The target was archaeal elongation factor 1-beta.

Target sequence: MGDVIVLIRVMPEDVGTDIEAIREEVKKRIPEGVRLRGLETKDIAFGLKAINVVVQMKDGAGGPDAVQQSFEKIPHVQSAEIMDMGLL

Starting minibinder sequence: GLYGDEFVRRILERARAASRSGRPVEVVAVLVARNPEELLEILRAYKRIKDEIRRRGWSNVILVMEIYNEEGEAITRMAFRSPRANQ

Computed backbone of the complex, before any changes:
């Protein structure tokens, strides 16, 4: 009955990748019924940055995986990984 | 480099073996990145391996890469689980 909170980390292809462009694409790709709770650029190592995206949605089949896969399709994204999940 | 084609091939061989086991098996690589080029090479290798596992339709694979710096501090962790086999 409750919602699930999902942390997804979006990793760019390169140190020089335009992180702000990826942040904007993430916002555009939040599906209906999914609430964006947080969007934070994090330093990973050696000048490489990533984007931590926190989303909230109803607990149900396939929702988190669909969001993760949508983020993987953003231009210049190397990968998107579900880092953590919790119930509310 | 260290995480180039040979590394990718070796991990894929482990993933193939795991997929044939009939149950979920972890394929774990604990890796060190000493500079930005090595970190990026690891990330590219991970994507290549994940994409190939998906393309080949291998199931029951849990791919885990744990990346550390030279001081032993964790940089990041990536994990991918392929679908379970339908019988």
């Amino acid at each position: 009955m409750g919602d699930v909170i999902v942390l997804i980390r979006v990793m760019p292809e390169d140190v020089g990748t335009d992180i702000e462009a990826i942040r904007e694409e993430v916002k555009k790709r939040i599906p209906e019924g999914v609430r964006l709770r947080g969007l934070e650029t994090k330093d990973i190592a050696f000048g490489l940055k990533a984007i931590n995206v926190v989303v909230q949605m109803k607990d149900g089949a396939g929702g988190p995986d669909a969001v993760q896969q949508s983020f993987e399709k953003i231009p210049h994204v190397q990968s998107a990984e579900i880092m953590d999940m919790g119930l509310l | 480099g260290l995480y180039g084609d040979e590394f990718v091939r070796r991990i894929l061989e482990r993933a193939r073996a795991a997929s044939r086991s009939g149950r979920p098996v972890e394929v774990v690589a604990v890796l060190v990145a000493r500079n930005p080029e090595e970190l990026l090479e690891i990330l590219r290798a991970y994507k290549r391996i994940k994409d190939e596992i998906r393309r080949r339709g291998w199931s029951n694979v849990i791919l885990v890469m744990e990346i550390y710096n030279e001081e032993g501090e964790a940089i990041t962790r990536m994990a991918f689980r392929s679908p379970r086999a339908n019988q």

All structures and binding effects described here were predicted by computation, and none was measured in a laboratory.

With L40E, L43F and I75L, the predicted association of the binder with the target deteriorated. In the starting design, L40 and L43 of the second helix lay against target D14 and L48 and target M11, respectively, while I75 of the third strand met target A45. The variant could not be placed reliably. A carboxylate near target D14 may have been repelled, but the three replacements could not be judged separately. The starting design remained the template.

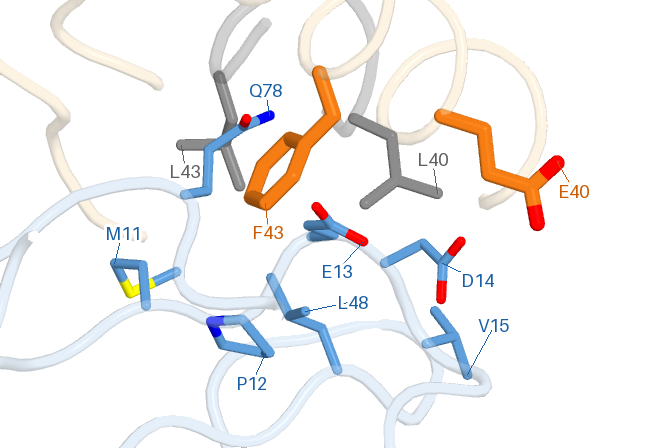
Binder L43F and L40E near target M11, D14 and L48, with old side chains in gray, new ones in orange and target residues in blue. In every panel, a dashed line is a polar contact in that particular model; the text goes by what most predictions agree on, which may be fewer bonds.

Predicted binding with L40I, L43A and A79G worsened greatly, and again no dependable pose emerged. Alanine removed most of the side chain that had covered target M11, isoleucine brought β-branching into the helix, and glycine may have loosened the third strand where it grazed target E81. Any of these could have contributed.

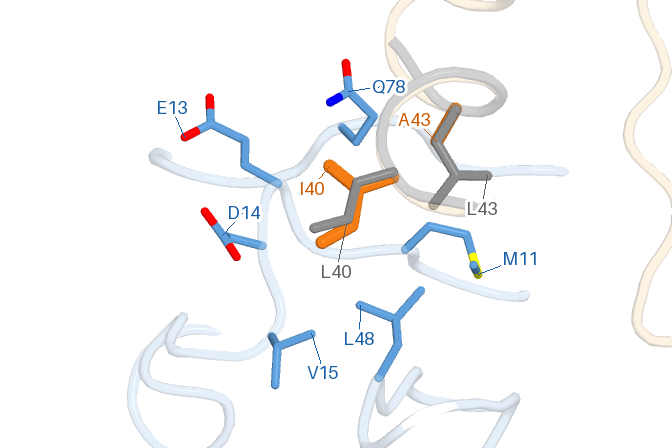
L40I and L43A laid onto the template's pose, near target M11, D14 and L48.

With P36E, L40R and Y46F, all in the second helix, the binder was predicted to hold the target far more firmly. R40 formed a salt bridge with target D14 and lay against V15, supplying a complementary charge where leucine had offered only hydrocarbon. E36 merely brushed target V15 and F46, the latter a former partner of the proline. Binder F46, lacking the hydroxyl of tyrosine, gave up a hydrogen bond to target E81 and rested on Q78.

The pose also shifted. Binder L43 left target M11 for E13 and D14, and its backbone hydrogen-bonded to Q78. Binder K47 lost its contact with target Q78, and K50 its salt bridge with target E72. The gain belonged to the three replacements as a set, and this variant became the template.

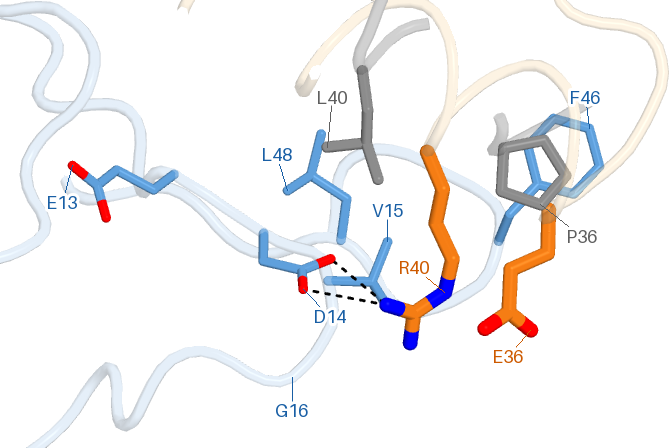
L40R and P36E beside target D14, V15 and F46.

With R40W, the modelled association deteriorated sharply. Tryptophan still lay against target D14 and V15, but the salt bridge was gone, and binder L43 traded target E13 for L48. A large aromatic surface was apparently no substitute for a positive charge beside this acidic loop.

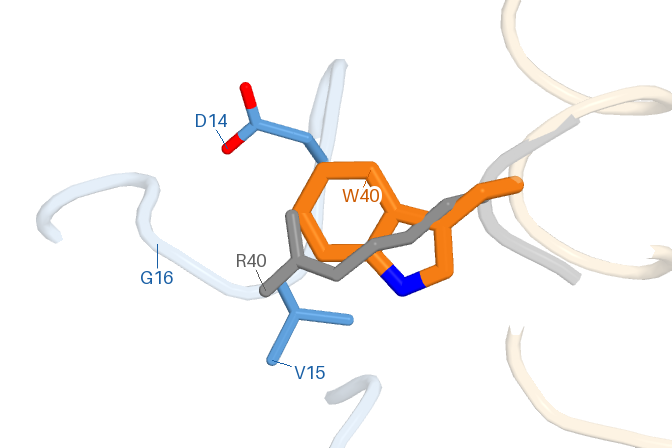
R40W beside target D14, V15 and G16.

Computed binding with R40H worsened. Histidine kept the contact with target V15 but did not pair with D14. Shorter than arginine and mostly uncharged at neutral pH, it probably lacked both the reach and the charge to do so.

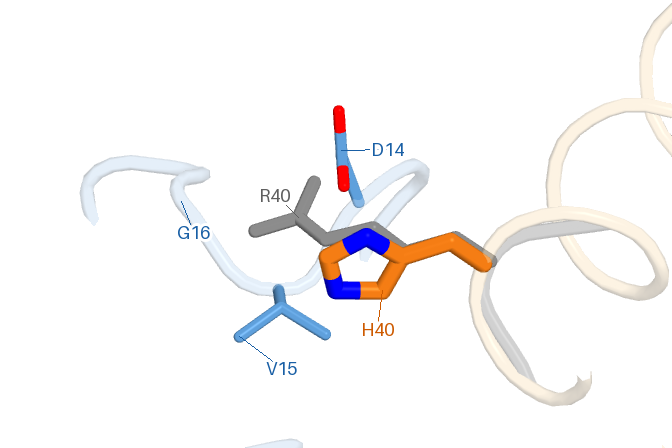
R40H beside target D14, V15 and G16.

With E36R, K47R and T76E, the binder was expected to hold the target much less firmly. R36 spread over target V15, F46 and L48 and hydrogen-bonded to the backbone of that phenylalanine. R47 left target E13 for E72, and E76 exchanged threonine's contacts with target M11 and I44 for M83 and a salt bridge with R9. These new interactions came with a shifted pose, in which binder R40 lost target V15 and L43 lost E13 and D14. Disturbing that arrangement may have cost more than the new bonds returned.

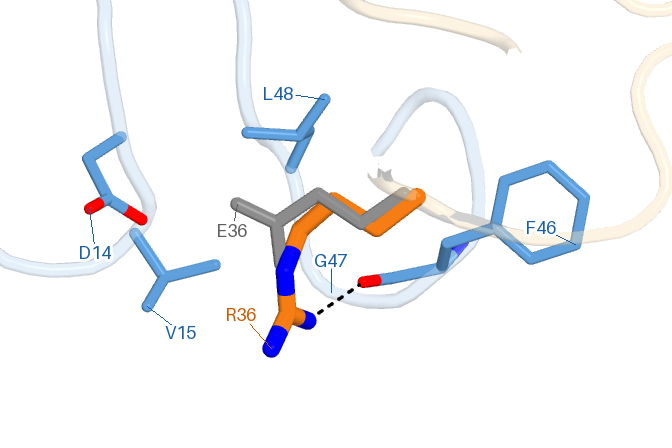
E36R near target V15, F46 and L48, with the old binder laid onto the new pose.

With R34E, I75F and R77K, the predicted association deteriorated markedly. Loop position 34 only skimmed target F46, whichever its charge. In the third strand, F75 extended the isoleucine's contact with target A45 to I44 and F46, while K77 lost the arginine's salt bridge with target E81 and scarcely reached M11. Binder R81 paired with target E81 instead. Neither that pairing nor the broader hydrophobic contact rescued the variant, although no single cause could be assigned.

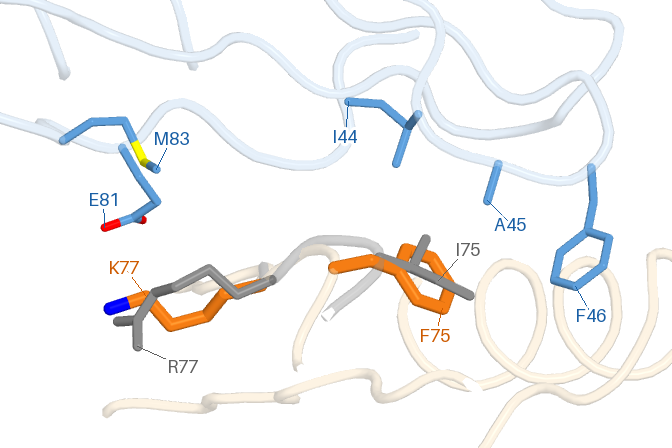
I75F and R77K near target I44, A45, F46 and E81.

Modelled binding with E36R, F46E and A79F worsened substantially. R36 again bonded to the backbone of target F46. Binder E46 hydrogen-bonded to target Q78, where the ring had rested, and F79 lay against target E81 without the alanine's backbone bond to S79. Binder T76 and R77 gained hydrogen bonds to target R9, but L43 and K47 both lost target E13, and K50 lost its bond to Q78. Added negative charge near an acidic surface and disturbed strand pairing were both plausible liabilities.

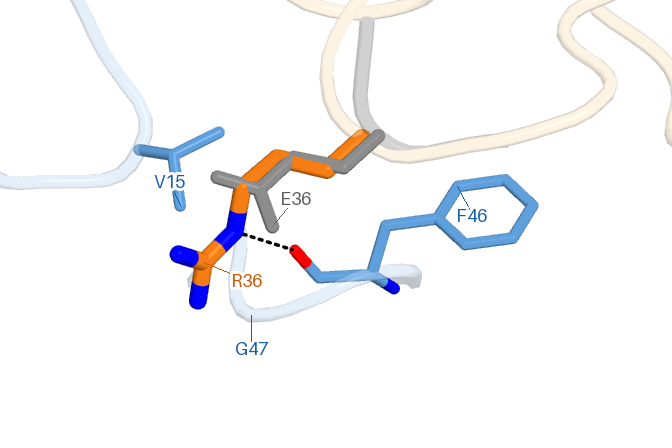
E36R beside target V15, F46 and G47.

With R34M, N35L and K47R, the binder was predicted to hold the target less firmly. The two new hydrophobic loop residues stayed at the fringe of target F46, like their polar predecessors, and R47 lay against target E13 as lysine had. Binder I75 lost its contact with target A45, but the contacts otherwise did little to explain the decline.

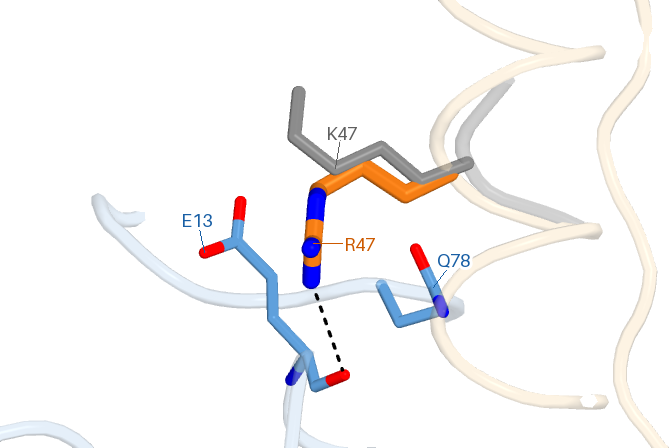
K47R near target E13 and Q78.

With R34M, R77Q and M78S, the computed association deteriorated severely, and the binder's position became uncertain. Glutamine could not reproduce the salt bridge from R77 to target E81, and serine was too small to span target M11, Q78 and S79 as methionine had. These strand replacements seemed likelier causes than the peripheral R34M, though none was tested alone.

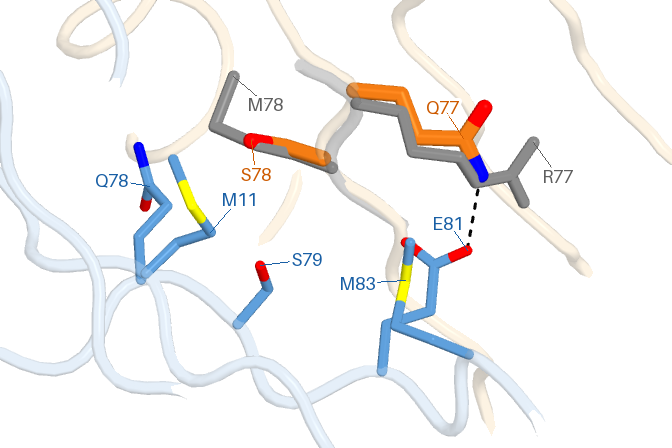
M78S and R77Q near target M11, Q78, S79 and E81.

Predicted binding with L43Y worsened greatly. Leucine had fitted against target E13 and D14 while its backbone bonded to Q78, and this one replacement left no trustworthy pose. The site probably could not accommodate a rigid phenol ring. Together with the earlier variants carrying phenylalanine or alanine there, the result suggested a narrow preference for size and shape.

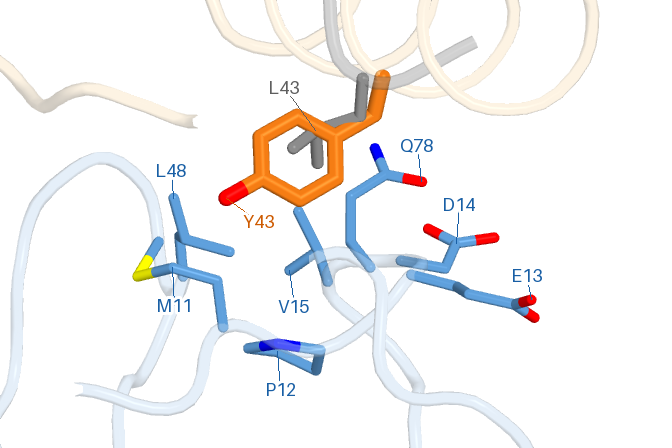
L43Y among target M11, E13, D14 and Q78.

With I75L, the binder was expected to hold the target more firmly. Leucine met target A45 just as isoleucine had, so the contacts did not explain the gain; moving the branch point may simply have improved the fit. The same replacement had been part of the unfavorable first variant, which hinted that L40E or L43F was responsible there, although the background differed. I75L was carried forward into the template.

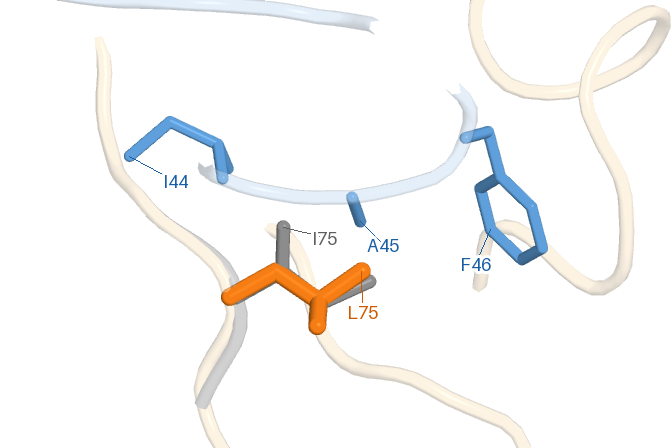
I75L beside target I44, A45 and F46.

With M78R, the modelled association deteriorated sharply, and no reliable complex was obtained. Methionine had rested on target M11, Q78 and S79, none of them charged. Arginine was long enough, but presumably brought a charge into a site suited to a nonpolar chain. That reading also fitted the earlier variant containing the small, polar serine.

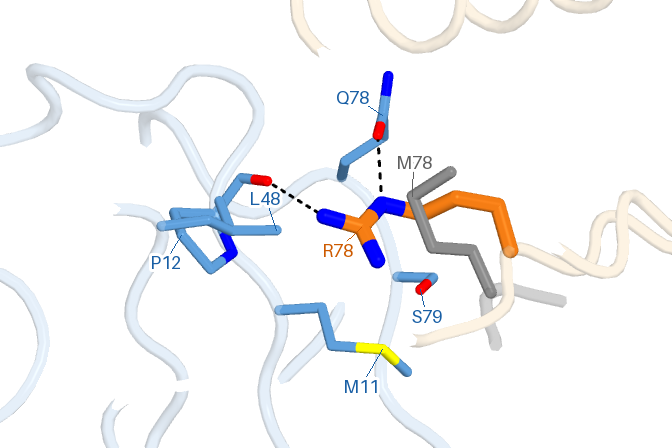
M78R near target M11, Q78 and S79.

Computed binding with R34Y, L43D and R77P worsened severely, again without a well-defined pose. Aspartate put a negative charge where leucine had met target E13 and D14, inviting repulsion. Proline removed both the side chain that paired with target E81 and a backbone NH of the third strand. Either could have outweighed any effect of tyrosine at the edge of the interface.

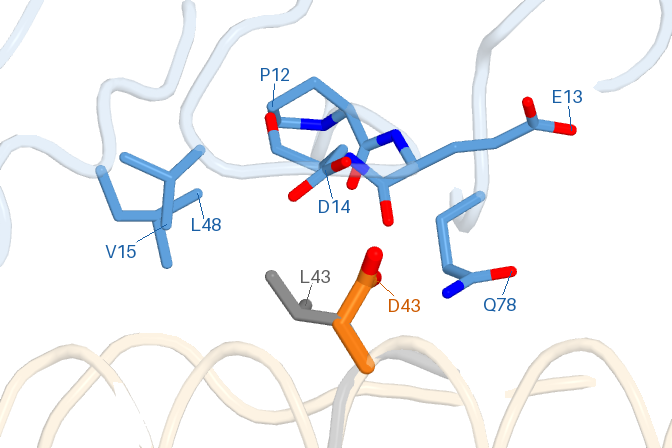
L43D laid onto the template's pose, near target E13, D14 and Q78.

With G22R, the binder was predicted to hold the target about as firmly as the template did. Neither residue made lasting contact with the target from this loop, so the added charge apparently had no partner there. The replacement was not retained.

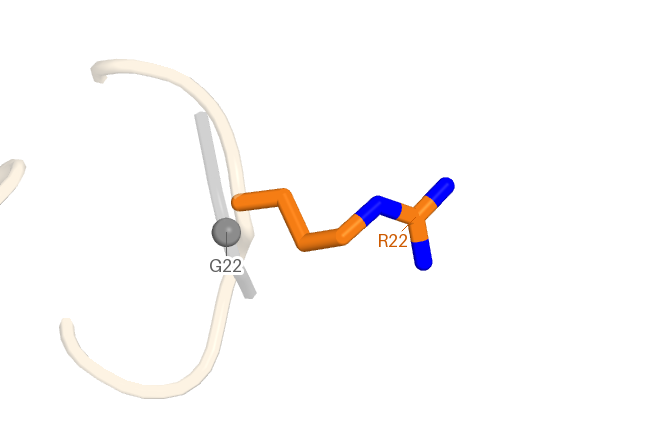
G22R, with no target residue close enough to be drawn.

With M65F, the predicted association seemed to hold. This position in the binder's second strand had no persistent target contact before or after, which probably accounted for the lack of effect. The template kept its methionine.

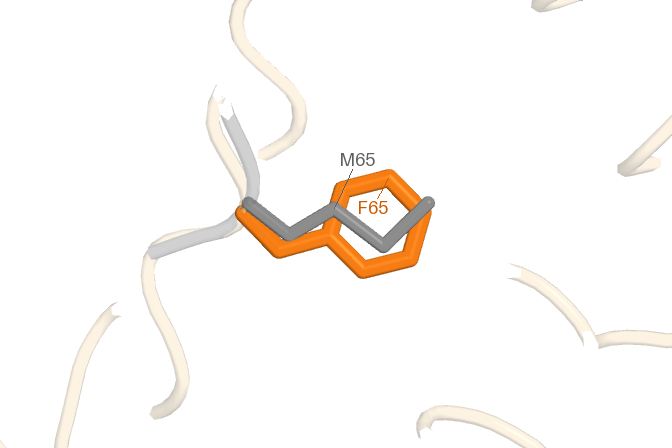
M65F, with no target residue near enough to appear.

Modelled binding with R40M worsened. Methionine preserved the contact with target V15, and binder L43 gained one with L48, but the salt bridge to D14 disappeared. Since a long, flexible, neutral chain fell short, as tryptophan and histidine had, arginine's advantage most likely lay in its charged tip.

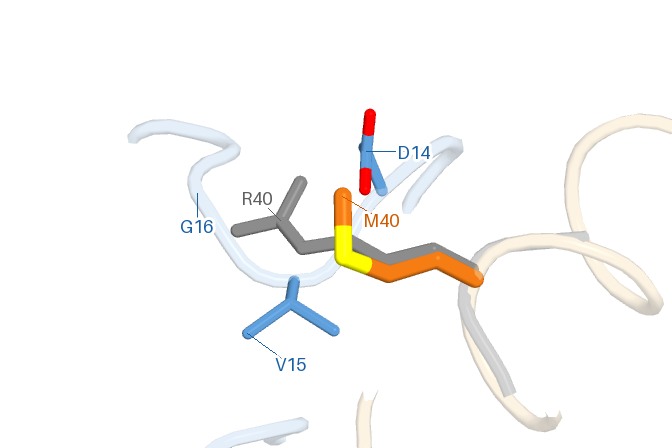
R40M beside target D14, V15 and G16.

With K47T, the binder was expected to hold the target much less firmly. Threonine gave up the lysine's contact with target E13 and hydrogen-bonded to Q78, while binder T76 gained a bond to target R9. Meanwhile, binder M78 lost its contact with target S79, and A79 lost its backbone bond to the same serine. Shortening this helix side chain thus seemed to unsettle the strand contacts as well.

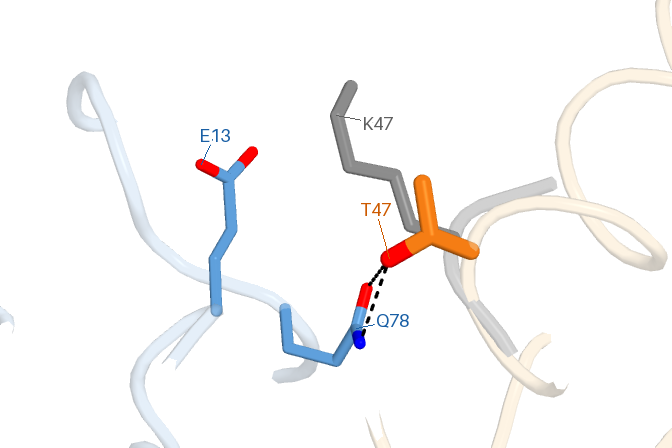
K47T near target E13 and Q78.

The best design carried P36E, L40R, Y46F and I75L. Its interface was modelled with confidence, and its predicted binding was far better than that of the starting design.

Final sequence: GLYGDEFVRRILERARAASRSGRPVEVVAVLVARNEEELREILRAFKRIKDEIRRRGWSNVILVMEIYNEEGEALTRMAFRSPRANQ

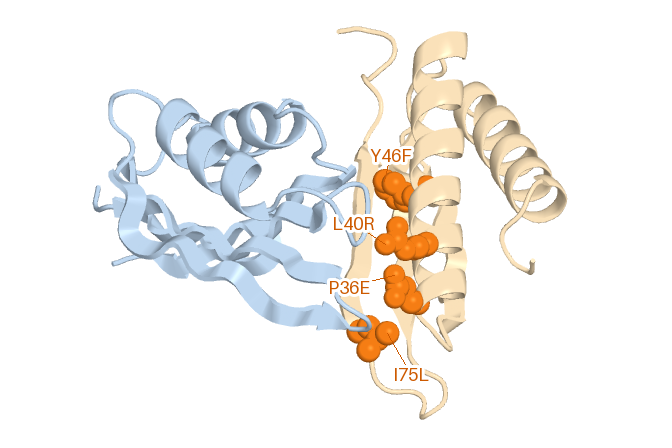
The final complex, with the target in pale blue, the binder in pale orange and the side chains that differ from the start as orange spheres.

The predictions favored a binder that engaged this target with both a helix and a strand. On the helix, the clearest preferences were arginine at 40, pairing with target D14 while covering V15; leucine at 43, fitted against target E13 and D14; and lysine at 47, alongside target E13. Around them, binder F46 and K50 engaged target Q78, and E36 and L39 met target F46, although these positions were not varied individually.

On the strand, the predictions favored leucine at 75 against target A45 and the flexible, nonpolar methionine at 78 across target M11, Q78 and S79. The best design also kept T76 on target M11 and I44, R77 paired with target E81, and A79 bonded through its backbone to target S79, three residues that were replaced only in combinations.

The predictions disfavored giving up arginine's charge at 40, an aromatic ring at 43, a short side chain at 47 and arginine at 78. Variants with acidic residues facing target E13 and D14 also fared poorly, and replacements outside the interface brought no gain. New hydrogen bonds and salt bridges did not pay when established contacts with the target's acidic loop or with S79 were lost along the way.